# Side chains at a nanobody interface with a Gp13 family protein

Our target is a phage protein of the Gp13 family, from Gammaproteobacteria: MLTVRRATAEDAVDMAPRLRQADLRELQAVGRKDPLESLLVGVNSPDPCYVAVDAQDKPQIIWGTCPSDEPYLGYVWMMATDAIKDHWVQILRETRPYLARIREHYRVLANAVHAENKVHIRWLKWAGFTFLSEFEHNGHRFYEFAKLIPLEGR

Our starting nanobody, numbered sequentially along its chain, is: QVQLVESGGGMVQPGGSLRLSCAASGFTSKYYVDSWVRRAPGKGPEWVSTINSDGSKIYYADSVKGRFTISRDNAKNTLYLQMNSLKPEDTALYYCARFDFGSYGINYKSHWGQGTQVTVSS

Predicted starting complex, target first:
């Protein structure tokens, strides 16, 4: 069972060499050569960042938002080790608390996901994101997704 | 046109100090993350320290904790790295980098300076 706490840059350093291949492929597809760079950018965003850790305080899933130039819009992101598969049922069942932690201050959460990142796509569908369109970038197919944050009820 | 320019590198003896500066110009984003990254001879990039745009989040690599201090002066749009108790293993080309989030959700934008050389030797 994983427990959730605020992420630190030390968690990013620990996770960078252990990222699952689909996340590494997605980073490479957008032109990122150093996974630690991407993790540090996300963790040091002005927005809260969270990490799920095992019983040894070892980080396994890290996620959060980054602000955009539009105050109503945040860019949601997530990266994980292969351990996400061992905890998949827990993640799917705890989506509501997960979304509450991610959705502070925004009316729209959005981003793009590599079409072959099946674990992330399945999680996004479970979390209630709508897939809007697809596009190609650097010879790779991506899906755009978004979730609207209503004023009442969720 | 955006630009990052590092300065303050040089040669010092072990135990010495240097202060690196990174002048930023032409940037318009409100939210960004600045980092110092170094490349030692024969090694890949090593992240040294990071600070966000309002200074509320700061991180240091374990190899420099207690010896290096990152700071910023937003009125001068300048990032600093105070390096104390320098060791031969701190010898590297030091880059500043800015990562801004922009208006589009697929990626942050990365901007890099040209680097400033720090050499620590007897």
């Amino acid at each position: 069972m994983l427990t959730v706490r605020r992420a630190t840059a030390e968690d990013a350093v620990d996770m960078a060499p252990r990222l699952r291949q689909a996340d590494l492929r997605e980073l490479q597809a957008v032109g990122r050569k150093d996974p630690l760079e991407s993790l540090l950018v996300g963790v040091n965003s002005p927005d809260p960042c969270y990490v799920a850790v095992d019983a040894q305080d070892k980080p396994q899933i890290i996620w959060g938002t980054c602000p955009s130039d539009e105050p109503y819009l945040g860019y949601v992101w997530m990266m994980a080790t292969d351990a996400i598969k061992d905890h998949w049922v827990q993640i799917l069942r705890e989506t509501r608390p997960y979304l509450a932690r991610i959705r502070e201050h925004y009316r729209v959460l959005a981003n793009a996901v590599h079409a072959e990142n099946k674990v992330h796509i399945r999680w996004l569908k479970w979390a209630g994101f709508t897939f809007l369109s697809e596009f190609e970038h650097n010879g790779h197919r991506f899906y755009e997704f978004a979730k609207l944050i209503p004023l009442e009820g969720r | 046109q955006v630009q990052l320019v590092e300065s303050g590198g040089g040669m010092v003896q072990p135990g010495g100090s240097l202060r690196l500066s990174c002048a930023a110009s032409g940037f318009t984003s409100k939210y960004y993350v600045d980092s110092w990254v170094r490349r030692a001879p024969g090694k890949g990039p090593e992240w040294v320290s990071t600070i966000n745009s309002d200074g509320s989040k700061i991180y240091y690599a374990d190899s420099v904790k207690g010896r290096f201090t990152i700071s910023r002066d937003n009125a001068k749009n300048t990032l600093y790295l105070q390096m104390n108790s320098l060791k031969p293993e701190d010898t590297a080309l030091y880059y500043c980098a800015r990562f801004d989030f922009g208006s589009y959700g697929i990626n942050y934008k990365s901007h890099w300076g040209q680097g400033t050389q720090v050499t620590v030797s007897s």

Every structure and outcome here is a computed prediction about the interface, with nothing measured.

## CDR3 and its neighbours in CDR1 and CDR2

We begin in the binder's CDR3 with S103G, and scoring suggests essentially unchanged binding. The serine uses its backbone to hydrogen-bond with target Y75, while the glycine makes a backbone bond to target D69 instead. One bond stands in for another, so the serine side chain seems to contribute little. The starting design remains the running best.

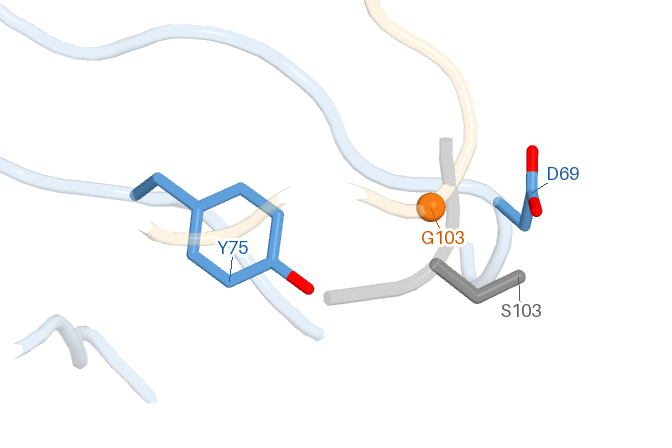
S103G beside target D69 and Y75, with the old side chain in gray, the new one in orange and target residues in blue. Dashes in these pictures mark polar contacts in a single prediction; the text counts only contacts that most of the models share.

Computationally, the binder carrying Y59R+G102S binds far less favorably than the running best. In CDR2, Y59 rests against A9 and V13 on a target helix, and in CDR3, G102 bonds backbone to backbone with target D69. The variant cannot be placed reliably, so we have no new contacts to read. Arginine may suit that nonpolar patch poorly, or serine may restrict the loop, but we cannot tell which.

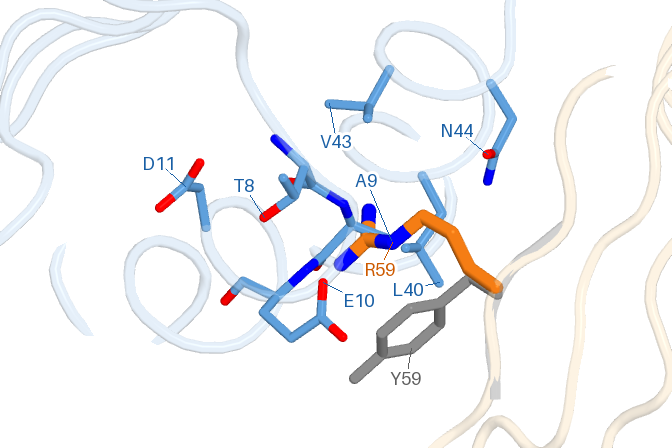
Y59R, with the variant laid onto the earlier design's pose, near target A9, E10, L40 and V43.

For N107F, in CDR3, the predicted call is better. The asparagine touches target V30 and hydrogen-bonds to target R32. Phenylalanine gives up that bond, keeps V30, and reaches the target's F135, H137 and F142, an aromatic cluster that offers natural company for another ring. Next door, binder I106 gains packing against target E26 and V30, plus a backbone bond to R32. We carry N107F forward.

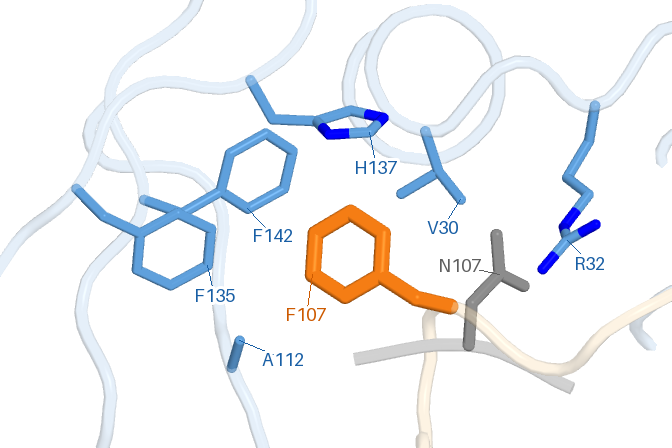
N107F among target V30, R32, F135, H137 and F142.

So, the F107L variant versus the running best: the variant is predicted to bind more weakly. Leucine still meets target V30 and H137, but loses F135 and F142. Elsewhere, binder Y108 gains a hydrogen bond to target R32, and binder T50 loses one to target N44. Being hydrophobic is apparently only part of the job at 107, where the reach and flat face of a ring seem to count too. We keep phenylalanine.

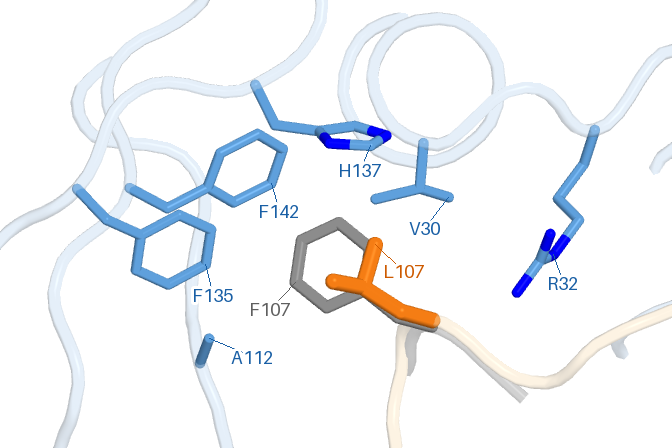
F107L with target V30, F135, H137 and F142.

Over in CDR1, scoring Y31L+V33M suggests much poorer binding. In the running best, Y31 lies against target P67 and S68, and V33 against target N44. The variant yields no trustworthy pose. Aromatic rings pack well on proline, which leucine may not reproduce, and methionine may be too long for the valine's place. Either could be responsible, and we take neither forward.

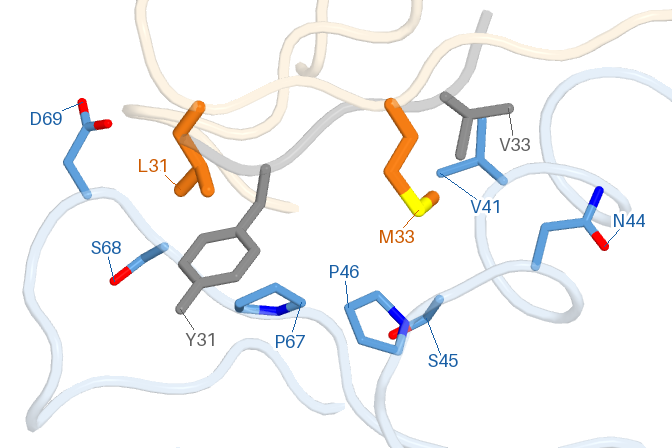
Y31L+V33M near target N44, P46, P67 and S68.

Back in CDR3, the binder carrying G102L+I106F compares very unfavorably with the running best in the computation. G102 has its backbone bond to target D69, while I106 nestles among target E26, V30, N111 and A112 and makes backbone bonds to R32 and N111. With both residues enlarged, the prediction settles on no dependable arrangement. Crowding is a reasonable guess, though we cannot assign it to either position.

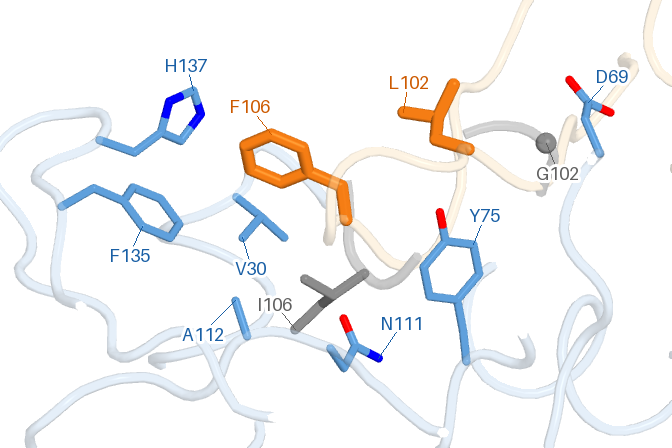
G102L+I106F with target V30, D69, Y75, N111 and A112.

## CDR3 along the target's E37 helix and D69 loop

Now take Y108F, where the predicted call is far worse. The ring still lies against target R32, E37, S38 and V41, and the backbone still bonds to R32. What disappears is the hydroxyl, along with its hydrogen bonds to target E37 and S38. Binder I106 also loses its backbone bond to R32. Since the ring's contacts survive, we can infer that the hydroxyl is an important anchor on this helix. Y108 stays.

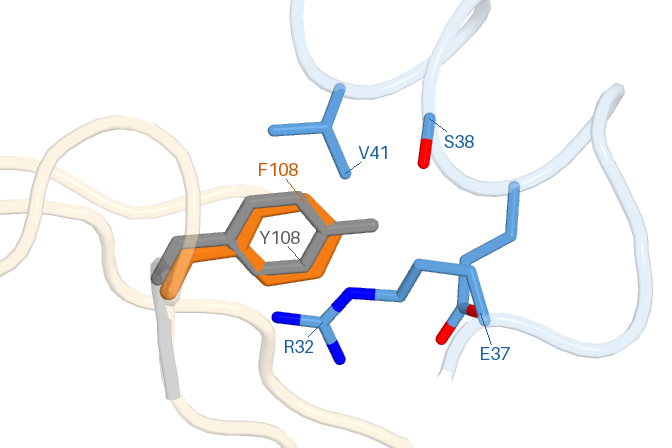
Y108F against target R32, E37, S38 and V41.

Set F101Y+S103A against the running best, and the variant is expected to bind tighter. The contacts at these positions don't tell us why: either ring at 101 sits on target V41, C66 and P67, and alanine at 103 retains the backbone bond to target Y75. The gains appear elsewhere. Binder V33 now touches target V41, binder F107 reaches target A112, and binder Y108 adds a hydrogen bond to target R32. This variant alone cannot divide the credit, and both replacements join the running best.

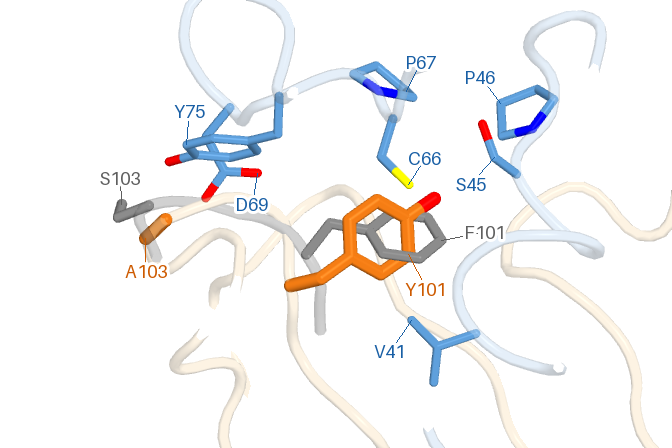
F101Y+S103A near target V41, C66, P67 and Y75.

Scoring Y101F, which leaves A103 in place, suggests much poorer binding. Phenylalanine holds on to target V41 and C66 but loses P67. The backbone bond from binder G102 to target D69 goes too, as does the packing that binder V33 and F107 have just gained. Here the hydroxyl at 101 is tested alone, and it matters in this setting, perhaps by helping to seat the whole loop. We keep Y101.

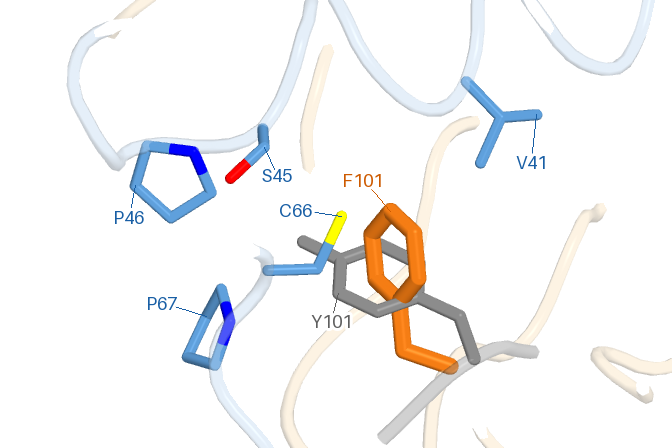
Y101F beside target V41, S45, C66 and P67.

With F99M+G102Y, the modelled binder fares far worse than the running best. Methionine covers target E37 and V41, as F99 does. Tyrosine at 102 preserves the backbone bond to target D69 and even adds packing there. But look at CDR1: K30 loses its backbone bond to target D69, Y31 leaves target S68, and V33 leaves target V41. A bulky residue at 102 may displace the neighbouring loop, although losing the ring at 99 could also contribute.

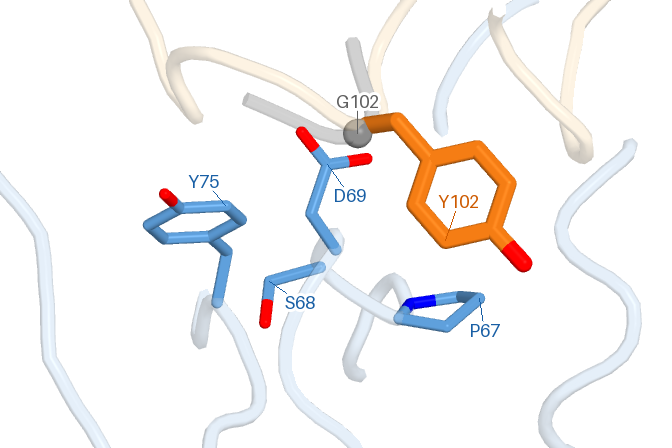
G102Y next to target P67, S68, D69 and Y75.

## Around target N44 and R32

For I58T, in CDR2, the computed call is no real difference. Isoleucine only grazes target N44, and threonine does the same. A side chain so peripheral can apparently be nonpolar or polar at little cost. The running best keeps I58.

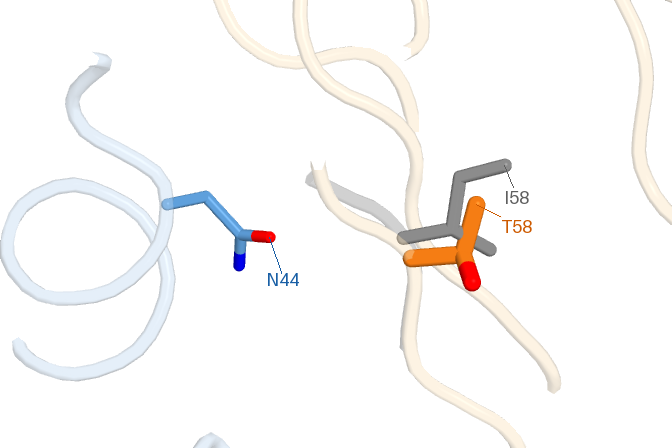
I58T near target N44.

So, T50V+S110E versus the running best: the variant is predicted to bind tighter. In CDR2, valine replaces threonine's hydroxyl with a methyl group, trading a hydrogen bond to target N44 for packing on the same residue. In CDR3, the hydrogen bond from S110 to target R32 becomes a salt bridge from E110. That glutamate also touches target E37, bringing like charges close. The attraction to arginine plausibly outweighs the repulsion, but we cannot separate its effect from the valine's. We carry both forward.

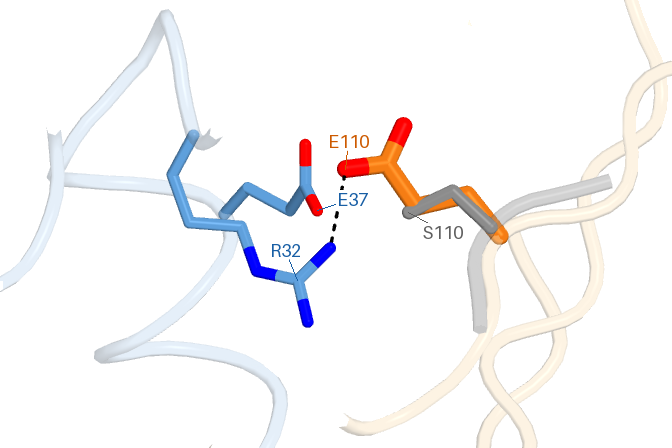
S110E with target R32 and E37.

Scoring V50I suggests poorer binding. Isoleucine is only one carbon larger, and it reaches target L40 while still touching N44. Meanwhile, binder S29 in CDR1 loses a hydrogen bond to target D69. Perhaps the extra bulk shifts how the nanobody sits, so that a contact gained here costs one farther away. We stay with valine.

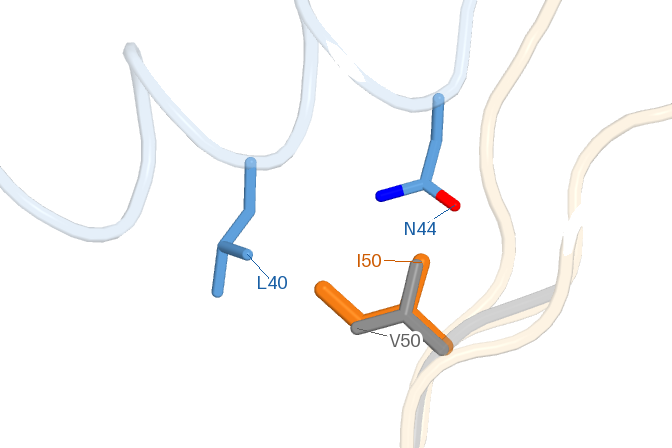
V50I beside target L40 and N44.

## Across the binding face of the CDRs

Computationally, the binder carrying Y104F in CDR3 binds comparably to the running best. Tyrosine just brushes target Y75, and phenylalanine brushes Y75 and N111. Around them, binder Y101 gains hydrogen bonds to the target backbone at V41 and S45, while binder S29 and K30 lose their bonds to target D69 and Y31 loses target S68. Those changes may offset each other. The hydroxyl at 104 looks dispensable, but with no gain, Y104 stays.

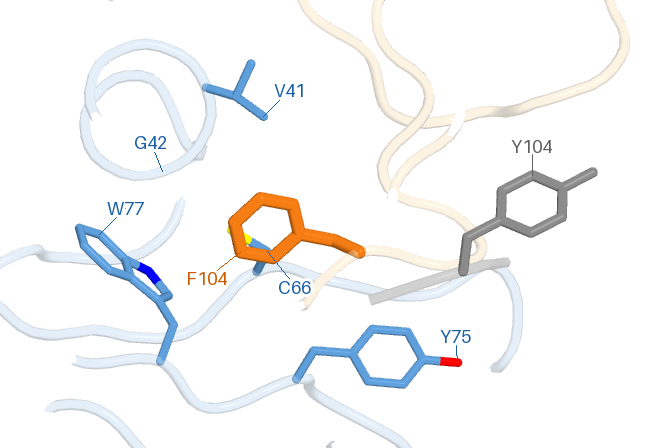
Y104F, with the old binder laid onto the new pose, near target V41, C66, Y75 and W77.

For F107I+Y108F, the predicted call is far worse. Isoleucine at 107 retains only target V30, giving up A112 and the aromatic cluster. Phenylalanine at 108 keeps its packing but loses the side-chain hydrogen bonds to target R32, E37 and S38. Binder Y101 gains a bond to the backbone of target V41 yet slips off P67, and binder S29 and G102 both release target D69. The result fits what the single replacements at 107 and 108 tell us.

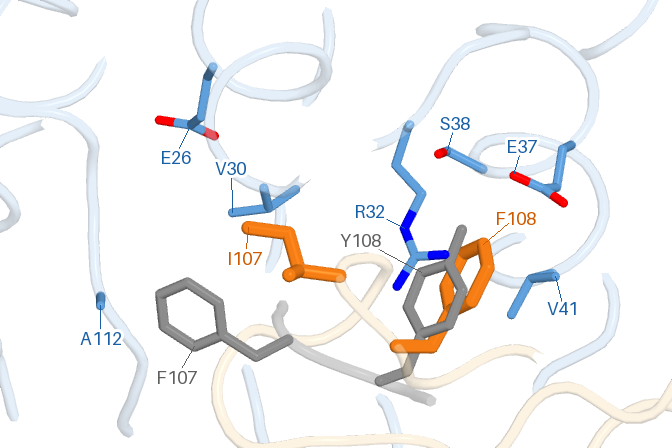
F107I+Y108F among target V30, R32, E37, S38 and A112.

Put Y31R+V50M beside the running best, and the variant is expected to bind much more weakly. Arginine at 31 loses target P46, keeps P67 and S68, and adds contact with D69 and a hydrogen bond to the backbone of S68. Methionine at 50 touches target N44 and extends to L40, as isoleucine does. Binder V33 gains contact with target N44 as binder N52 loses it, Y101 comes off target V41, and binder D62 ends up near the like-charged target E10. Excess bulk at 50 could again be involved, as could the missing ring at 31.

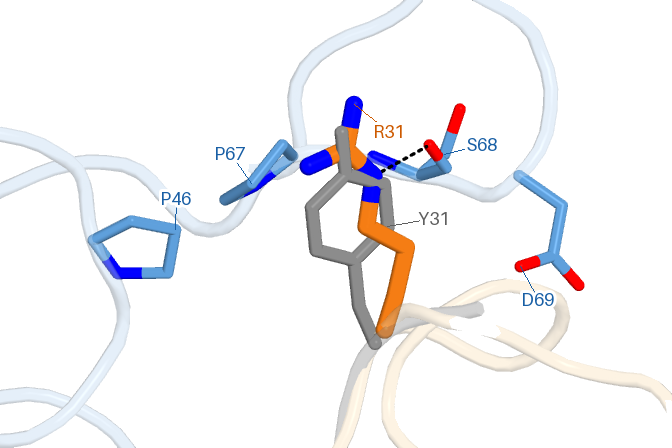
Y31R against target P46, P67, S68 and D69.

Scoring K57H+E110H suggests far poorer binding. In CDR2, K57 lies along target N44 and S45 and hydrogen-bonds to the backbone of V43, S45 and D47, a job well suited to a long side chain tipped with positive charge. Binder E110 supplies the salt bridge to target R32. Histidine lacks lysine's reach and glutamate's negative charge, so both interactions may suffer. With no reliable pose for the variant, that remains an inference, and the running best stands.

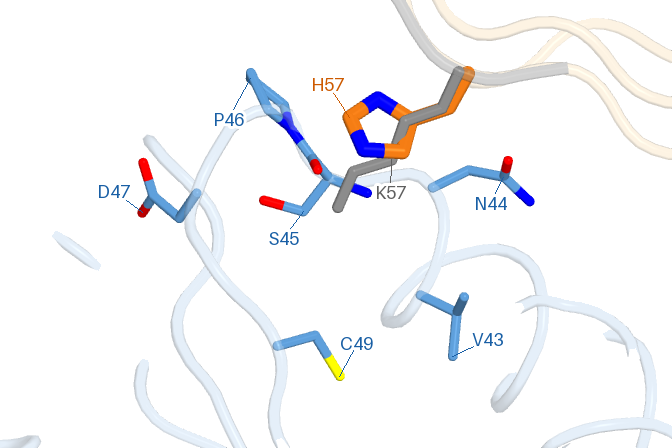
K57H near target V43, N44, S45 and D47.

## The interface as a whole

The best design overall carries T50V+F101Y+S103A+N107F+S110E and is predicted to bind far better than the start, with a confidently modelled interface. Its sequence is: QVQLVESGGGMVQPGGSLRLSCAASGFTSKYYVDSWVRRAPGKGPEWVSVINSDGSKIYYADSVKGRFTISRDNAKNTLYLQMNSLKPEDTALYYCARFDYGAYGIFYKEHWGQGTQVTVSS

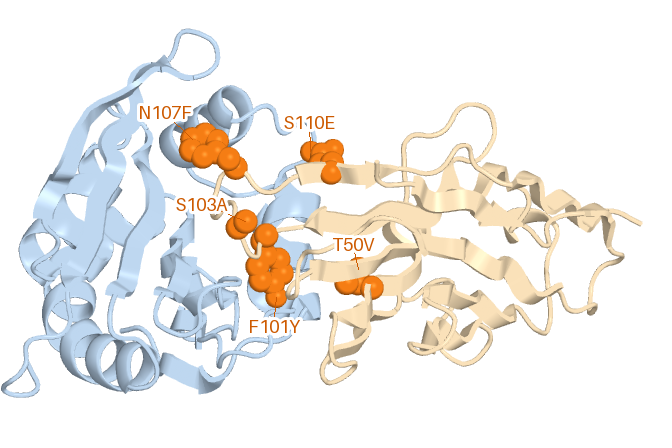
The whole final complex, with the target in pale blue, the binder in pale orange and the side chains that differ from the start as orange spheres.

So what does this target want from a binder? The predictions most clearly favor particular aromatic residues in CDR3. Position 107 does best with phenylalanine, facing target F135, H137 and F142. Position 108 calls for tyrosine, whose hydroxyl bonds to target E37 and S38, and so does position 101, against target V41, C66 and P67.

Around that core, they favor a compact valine at 50 against target N44 and a glutamate at 110 facing target R32, though that gain belongs to the pair. On the weaker evidence of paired replacements, they also favor keeping the binder's rings at 31, 59 and 99, its lysine at 57, its glycine at 102, and the aliphatic V33 and I106. Positions 58, 103 and 104 tolerate the modest changes we have seen.

The predictions argue against removing the hydroxyl at 101 or 108, exchanging the ring at 107 for an aliphatic chain, and going larger than valine at 50. Wherever a bigger side chain adds a contact, check what the neighbouring loops give up in return.